# Minibinder variants against a Saccharomycetales methyltransferase

The target was the methyltransferase small domain-containing protein from Saccharomycetales.

Target sequence: MLPTPYVKCDYSKVYEPSEDSFLLLDALEEDKQYLQQKFQNQLAVVCELGPGSGIVTTFLMQNEIPIKNSLYFAVDINPWALETTLDTAKRNSCEKYFMDPVRSSLCSSFRNNEIDLLVFNPPYVPAEEVPLIPKSKEYIDEWLDLALLGGKDGMDVTQIVLDNLNQTLSTKGIAYILFCARNKPEEVVKLMKKKYNWDSKLIVHRKAGWEVLSVYRFYKDI

Starting binder sequence: MKILVKSLRKLKTLDSENDKEEIKEVKKDVKKLFRLFEDDKKNEEIRKLVAKIFKLKSGQDFDFDDDIDVEVDDEDDDEEIEKLTKEIEKILN

This is the structural model for those sequences.
């Protein structure tokens, strides 16, 4: 079992690592050898959407997932999350790895079909609506809500990413996405196969309190 | 982009005769970085500086998809490479 990155940051500004964060780390550890074999002898472009504290991006770098020759991009509209991700990477001696923060709405800054590994712990909590993007950095509580609340079925943001996987991922591209049970992930993955021909695999799941969390890998056989 | 600056500083440490494969890897990384995002005026200026650095290091033109002409006097000029790298870092900030 690989060590968990050390995180010490201002949890008034970013979401604290919790069971969802740790489950996503476990999924990436489970598939490490699969990813290394798939991307061997290549340059891999890695993108984490919504890094929060930076724990997942840092874990990817420390363990050279998917491969040693990787470029890492931590993507968020929340400037606190990008700043925190840089700090977390530094605290874990990751300065030697190639990582940049990107302030962007999801993958909108990237040219099509350039991302090899996409990792996303989305705002999955059901709510009446997705919060508006705060107007400035000083609206700290609103940035935290944006990290958690995913609209009616908790899928409003996640579905945008899923609908764009064909445009986002490279030919060999793979995505890891976290769901809670209220997102109805089994129905989601059936629709992704039917509508876009994406295959999926449940990598890990865990009961966390009263909620069941799961991480699915989305891929196409080549 | 700090990945670019780090890559160029790694390039500076490589030997043009003994590290040809590592220089090729750095070149591929740099080309990939420019392909990931849309071009703008800052990227055009930076590409010219990158082309100068690779010409200094390896004597070879950098193969972007556009017509970038660069002229340099000498190959493997570590002082000039660092000057150009700092100029890129300034533009990125």
């Amino acid at each position: 079992m690989l060590p968990t990155p050390y995180v010490k940051c201002d949890y008034s500004k970013v979401y604290e690592p919790s069971e969802d964060s740790f489950l996503l780390l476990d999924a990436l550890e489970e598939d490490k050898q699969y990813l290394q074999q798939k991307f061997q002898n290549q340059l891999a472009v890695v993108c984490e959407l919504g890094p929060g504290s930076g724990i997942v991006t840092t874990f990817l770098m420390q363990n050279e997932i998917p491969i040693k020759n990787s470029l890492y991009f931590a993507v968020d509209i929340n400037p606190w999350a990008l700043e925190t991700t840089l700090d977390t990477a530094k605290r874990n001696s990751c300065e030697k790895y190639f990582m940049d923060p990107v302030r962007s709405s999801l993958c909108s800054s990237f040219r099509n079909n350039e991302i090899d590994l996409l990792v996303f712990n989305p705002p999955y909590v059901p709510a009446e609506e997705v919060p508006l993007i705060p107007k400035s950095k000083e609206y700290i509580d609103e940035w935290l809500d944006l990290a958690l609340l995913g609209g009616k079925d908790g899928m409003d943001v996640t579905q945008i990413v899923l609908d764009n996987l064909n445009q986002t991922l490279s030919t060999k591209g793979i995505a890891y996405i976290l769901f809670c049970a209220r997102n109805k992930p089994e129905e989601v993955v059936k629709l992704m196969k039917k509508k876009y021909n994406w295959d999926s695999k449940l990598i890990v799941h865990r009961k966390a309190g009263w909620e069941v969390l799961s991480v699915y890998r989305f891929y196409k056989d080549i | 982009m700090k990945i670019l600056v780090k890559s160029l500083r790694k390039l500076k440490t490589l030997d043009s005769e003994n590290d040809k494969e590592e220089i090729k890897e750095v070149k591929k990384d740099v080309k990939k970085l420019f392909r990931l995002f849309e071009d703008d005026k800052k990227n055009e200026e930076i590409r010219k500086l990158v082309a100068k650095i690779f010409k200094l290091k390896s004597g070879q033109d950098f193969d972007f998809d556009d017509d970038i002409d660069v002229e340099v006097d000498d190959e493997d000029d570590d002082e000039e490479i660092e000057k150009l790298t700092k100029e890129i870092e300034k533009i990125l900030n």

Every binding outcome here is a prediction drawn from a computed structure of the interface, and nothing was measured.

## The first and second helices

Trial 1 combined I3E and R35K, and predicted affinity fell sharply. In the starting design, I3 of the binder's first helix lay against target F73, F98, M99 and D100, while R35 of the second helix formed a salt bridge with target E114. The variant could not be placed reliably. Burying a carboxylate among aromatic rings was a plausible cause, though the substitutions were not separated. The starting design remained the incumbent.

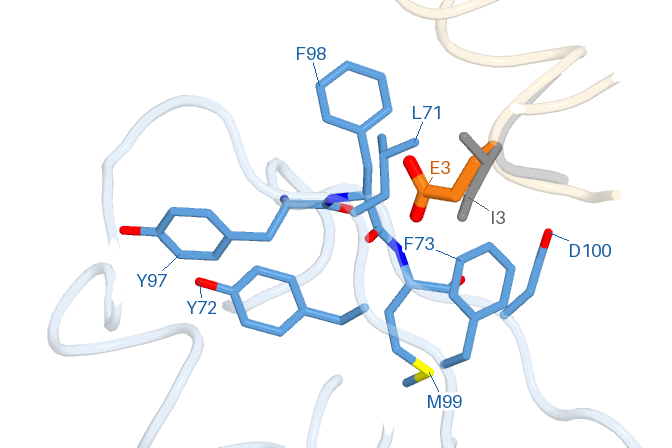
I3E laid onto the earlier pose near target F73, F98 and M99, with the old side chain gray, the new one orange and target residues blue. Each close-up shows one of several predicted models, with close polar atoms joined by dashes; only those that persist from model to model count as bonds in the text.

Trial 2, I3K with L36T, was computed to be strongly unfavorable. Binder L36, in the second helix, had rested on target V45, F73 and E114, so both substitutions altered residues that met F73. No dependable binding mode emerged. A charged lysine and a short, polar threonine probably made poor partners for this largely nonpolar surface.

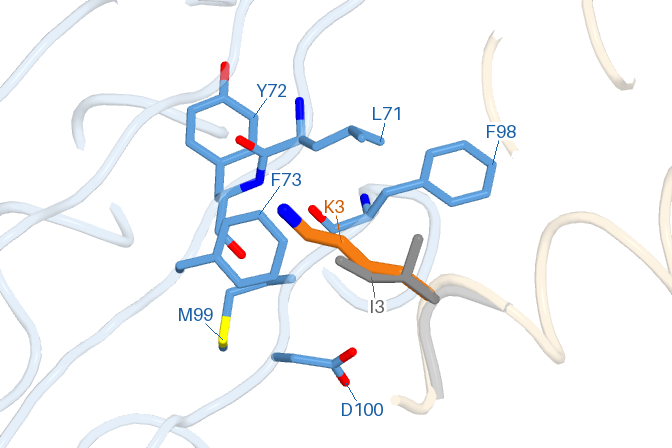
I3K superimposed on the earlier pose, beside target F73, F98, M99 and D100.

Trial 3 paired I3L with K6Y and gave a large predicted loss. Binder K6, in the first helix, had lain along target F98 and hydrogen-bonded to the backbone of target E95 and Y97. The variant's position was uncertain. Leucine kept position 3 hydrophobic but changed its branching, and tyrosine removed a flexible amine, so either could have been responsible.

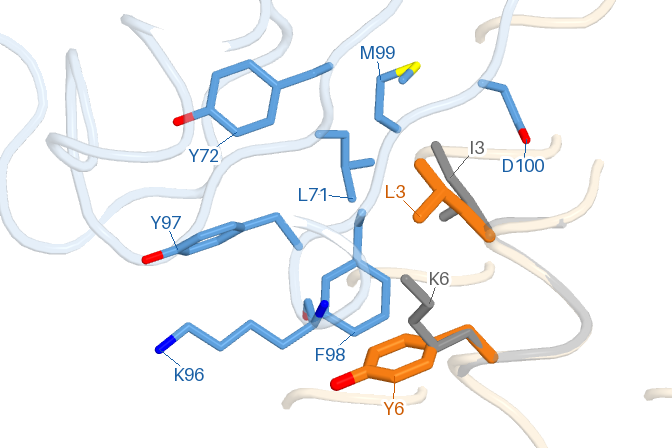
I3L and K6Y laid onto the earlier pose, with target F73, Y97, F98 and M99.

In trial 4, K32A and R35K were predicted to diminish binding. Binder K32, in the second helix, had touched target L43 and V45 and, like R35, formed a salt bridge with target E114. Alanine could supply neither that reach nor that charge, but without a trustworthy pose the explanation stayed tentative.

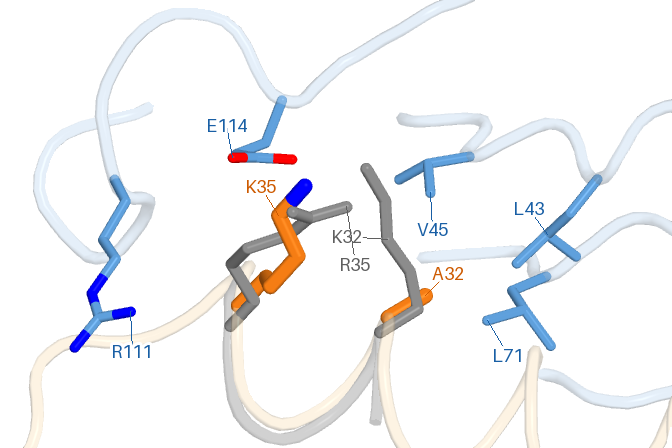
K32A and R35K near target L43, V45, R111 and E114.

## The loop after the second helix and the helical contacts

Trial 5 introduced E38R and D39N, and predicted affinity was essentially unchanged. In the binder's loop, E38 had only grazed target S109 and R111. R38 lay against target F110 and R111 and hydrogen-bonded to N112 and the backbone of S108, S109 and F110. N39 replaced a salt bridge to target R111 with a hydrogen bond, and binder F37 reached target V102. The added polar contacts may have merely repaid the cost of displacing water and losing the bridge. Neither substitution was kept.

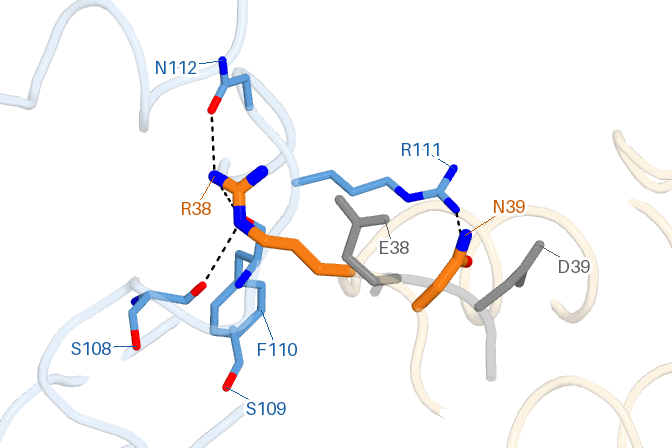
E38R and D39N beside the target segment from S108 to N112.

Trial 6 made K6F alone, and predicted affinity was much lower. Phenylalanine could not donate the side-chain hydrogen bonds that lysine had made to the backbone of target E95 and Y97, and the complex was no longer well defined. An aromatic ring apparently suited this position poorly despite the nearby target F98, which also fitted trial 3.

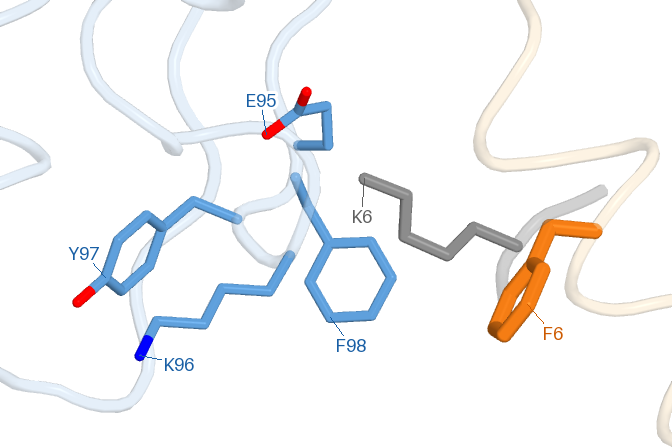
K6F with target E95, K96, Y97 and F98.

Trial 7, L36K with E38W, was predicted to diminish binding greatly. L36 had covered target V45 and F73, whereas E38 had made little contact. The variant had no reliable placement. Putting a charge on that hydrophobic patch seemed the likelier problem, although the bulky tryptophan could not be excluded.

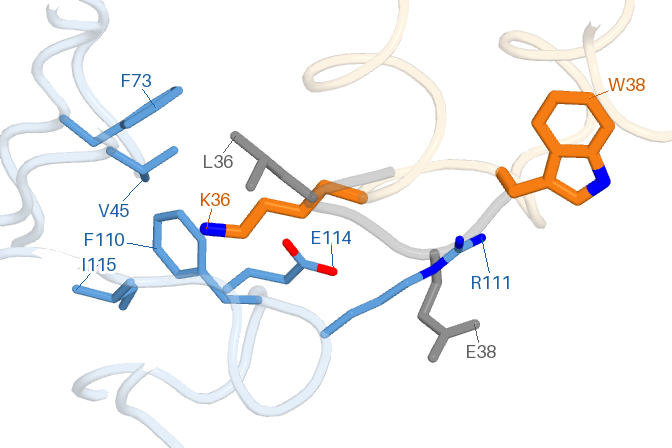
L36K and E38W overlaid on the earlier pose, near target V45, F73, R111 and E114.

## The helix faces near target L43 and F98

Trial 8 made K28Q, and predicted affinity rose. At this second-helix position, lysine and glutamine alike only brushed target L43, while binder E25 gained a contact with target N69. Removing a positive charge may have let the helix settle differently, but the direct contacts did not explain the result. This variant became the incumbent.

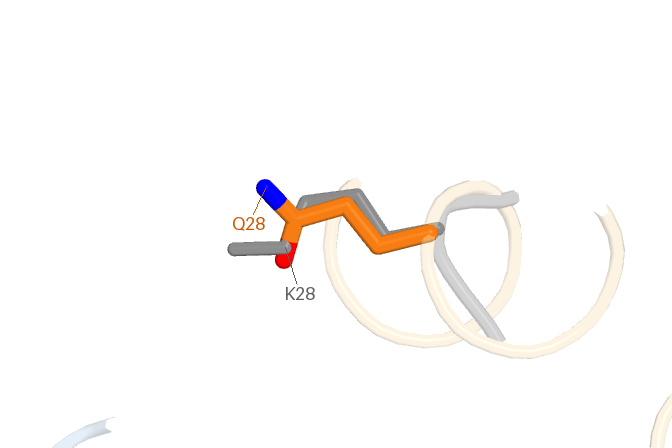
K28Q, with no target residue close enough to be drawn.

Trial 9 combined I3R and F34A for a large predicted loss. In the incumbent, I3 nestled among target L71, F73, F98, M99 and D100, while F34, in the second helix, had no consistent target contact. No credible pose resulted. Arginine probably fitted the nonpolar site badly, as suspected for glutamate and lysine, and losing F34 may also have loosened the binder's own fold.

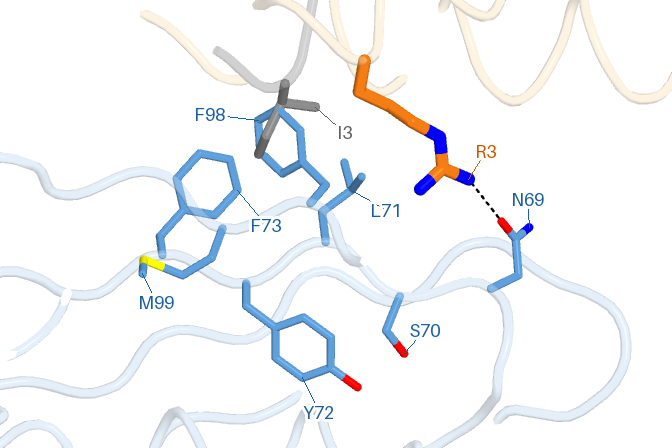
I3R among target L71, F73, F98 and M99.

In trial 10, S7V was computed to be strongly unfavorable. S7, in the first helix, had scarcely reached target F98, and the valine variant could not be positioned with confidence. The contacts offered no explanation for so large an effect.

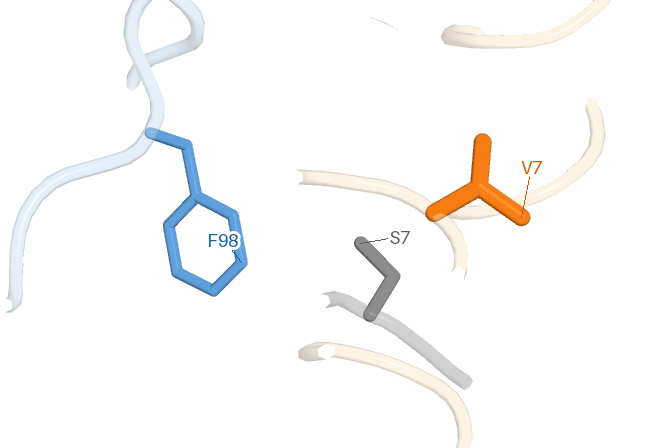
S7V laid onto the earlier pose beside target F98.

Trial 11 paired S7V with D29A and was predicted to boost binding. V7 now rested on target F98, as did binder K10. In the second helix, D29 had skimmed target L43, N69 and L71, and A29 stayed lightly in touch with L43 and L71. Binder K32 gained contact with target L71. Meanwhile, K6 lost its hydrogen bonds to the target backbone, F37 left target S109, and R35 approached the like-charged target R111.

Only D29A distinguished this variant from trial 10, so it was computed to be favorable with valine at position 7. Alanine plausibly helped by stabilizing the helix and removing a carboxylate from beside the target's leucines. Both substitutions joined K28Q in the incumbent.

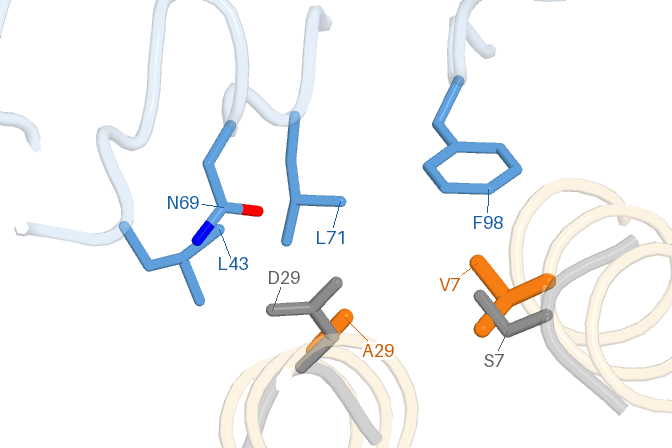
D29A and S7V with target L43, N69, L71 and F98.

## The contacts around target E114 and F98

Trial 12 made R35K alone, and predicted affinity fell. R35 had lain against target R111 and E114 and formed a salt bridge with the latter. K35 still touched E114 but lacked the bridge. Arginine's longer reach and broad charged group seemed to serve better here, even close to another arginine. The incumbent stood.

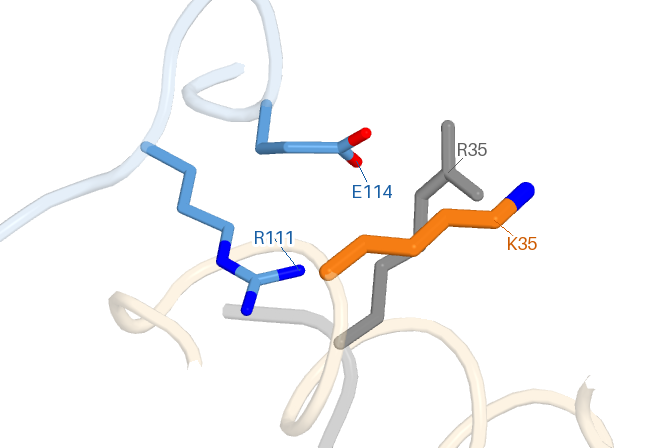
R35K beside target R111 and E114.

In trial 13, M1V and K10T brought a steep fall in predicted affinity. At the binder's N terminus, methionine and valine both only grazed target D100, and in the first helix T10 touched target F98 as K10 had. Binder R35 exchanged its packing against target R111 for a backbone hydrogen bond. These small shifts did not account for the loss, though threonine's low helix propensity may have contributed.

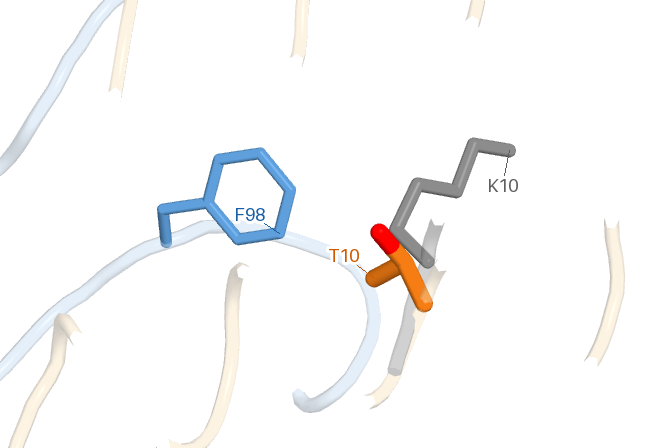
K10T next to target F98.

Trial 14, V7A with R35K, left predicted affinity about level. A7 still met target F98, but K35 hardly reached target R111 or E114. Binder E38 lost its packing and salt bridge with R111, and I3 lost contact with target L71. In return, K6 regained its hydrogen bonds to target E95 and Y97, and F37 returned to target S109. Comparison with trial 12 suggested that V7A offset the cost of R35K. Neither was carried forward.

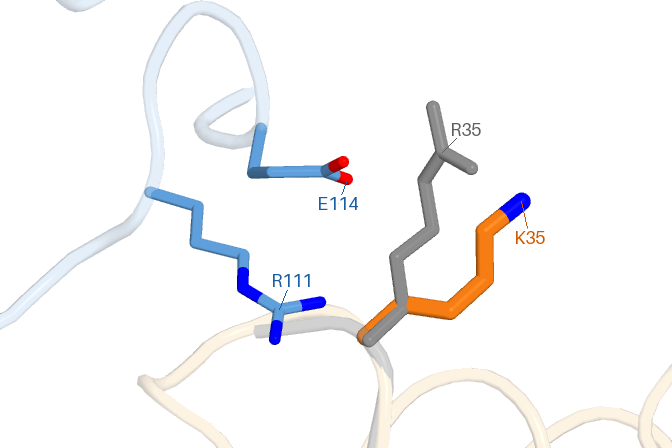
R35K with target R111 and E114.

## Along the helices and into the loop

Trial 15 combined E25S and L36M, which were computed to be unfavorable. Shortening E25, in the second helix, nearly removed its contact with target N69. M36 kept leucine's contacts and added target F110, but binder K32 lost target L71, and R35 traded packing against target R111 for a backbone hydrogen bond. Either the weaker N69 contact or methionine's greater flexibility could have been the cost.

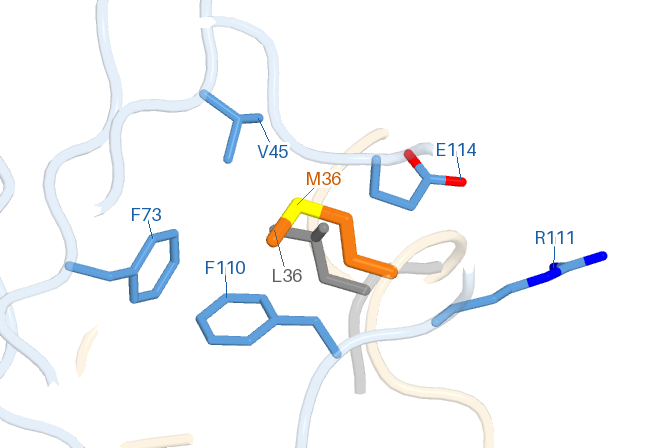
L36M among target V45, F73, F110, R111 and E114.

Trial 16 introduced V7L and Q28E, and predicted affinity was higher. L7 kept the contact with target F98, while K6 recovered its hydrogen bonds to the backbone of target E95 and Y97. Q28 had rested on target L43 in the incumbent; E28 only brushed it, and A29 settled against it instead. R35 moved away from the like-charged target R111. Leucine suits a helix better than valine, and glutamate might have paired with binder K32 a turn away, but neither effect was isolated. Both substitutions were carried forward.

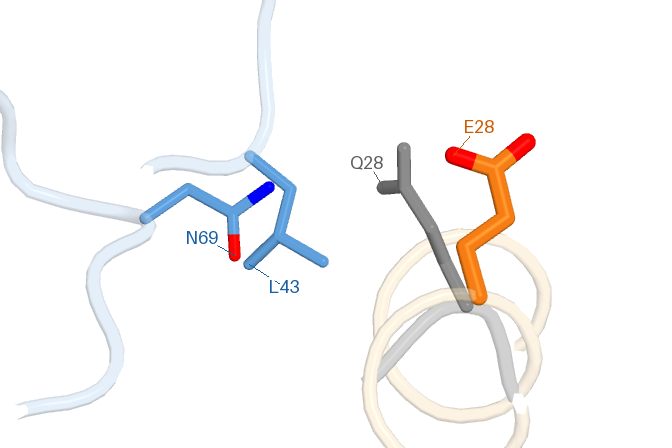
Q28E near target L43 and N69.

Trial 17, R35K with F37S, gave a predicted loss. R35 had been only loosely in contact in this incumbent, whereas K35 formed a salt bridge with target E114 and a backbone hydrogen bond to target R111. In the loop, S37 kept its backbone hydrogen bond to R111 but lost the ring's contacts with target F73, S109 and F110. A29 also slipped from target L43. The missing aromatic packing probably outweighed the new bridge, although R35K alone had also been computed to be unfavorable.

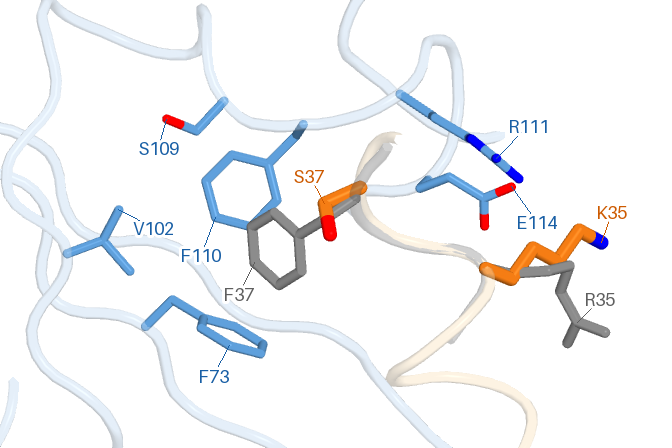
F37S and R35K with target F73, S109, F110, R111 and E114.

## The whole interface

The best design was the variant from trial 16. It differed from the start by S7L, K28E and D29A, and had a much higher predicted affinity and a confidently modeled interface.

Final binder sequence: MKILVKLLRKLKTLDSENDKEEIKEVKEAVKKLFRLFEDDKKNEEIRKLVAKIFKLKSGQDFDFDDDIDVEVDDEDDDEEIEKLTKEIEKILN

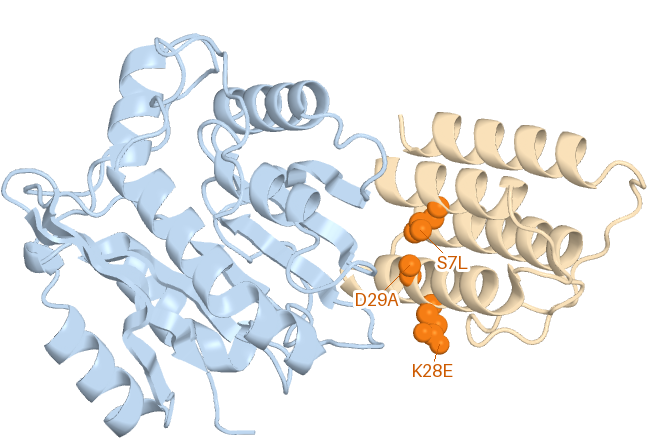
The whole final complex, with the target pale blue, the binder pale orange and side chains that differ from the start as orange spheres.

The predictions favored a binder that covered the target's hydrophobic strands with nonpolar side chains: I3 on target F73, F98 and M99, L7 on F98, L33 on L71, L36 on V45 and F73, and aromatic F37 on F73 and the neighboring loop residue F110. Backbone hydrogen bonds tied binder K2 and I3 to target D100, and L36 and F37 to target R111. At the rim, long, positively charged side chains suited position 6, which reached the backbone of target E95 and Y97, and position 32, which paired with target E114. Position 29 favored a small, uncharged alanine, position 28 did better without lysine, and position 35 preferred arginine to lysine when that change was made alone.

The predictions argued against charge at position 3, polar or charged residues at 36, aromatic rings at 6 and loss of the ring at 37, although most of that evidence came from paired substitutions. They also favored judging position 7 in context, since valine there gave a large predicted loss with D29 and was part of a predicted gain with A29.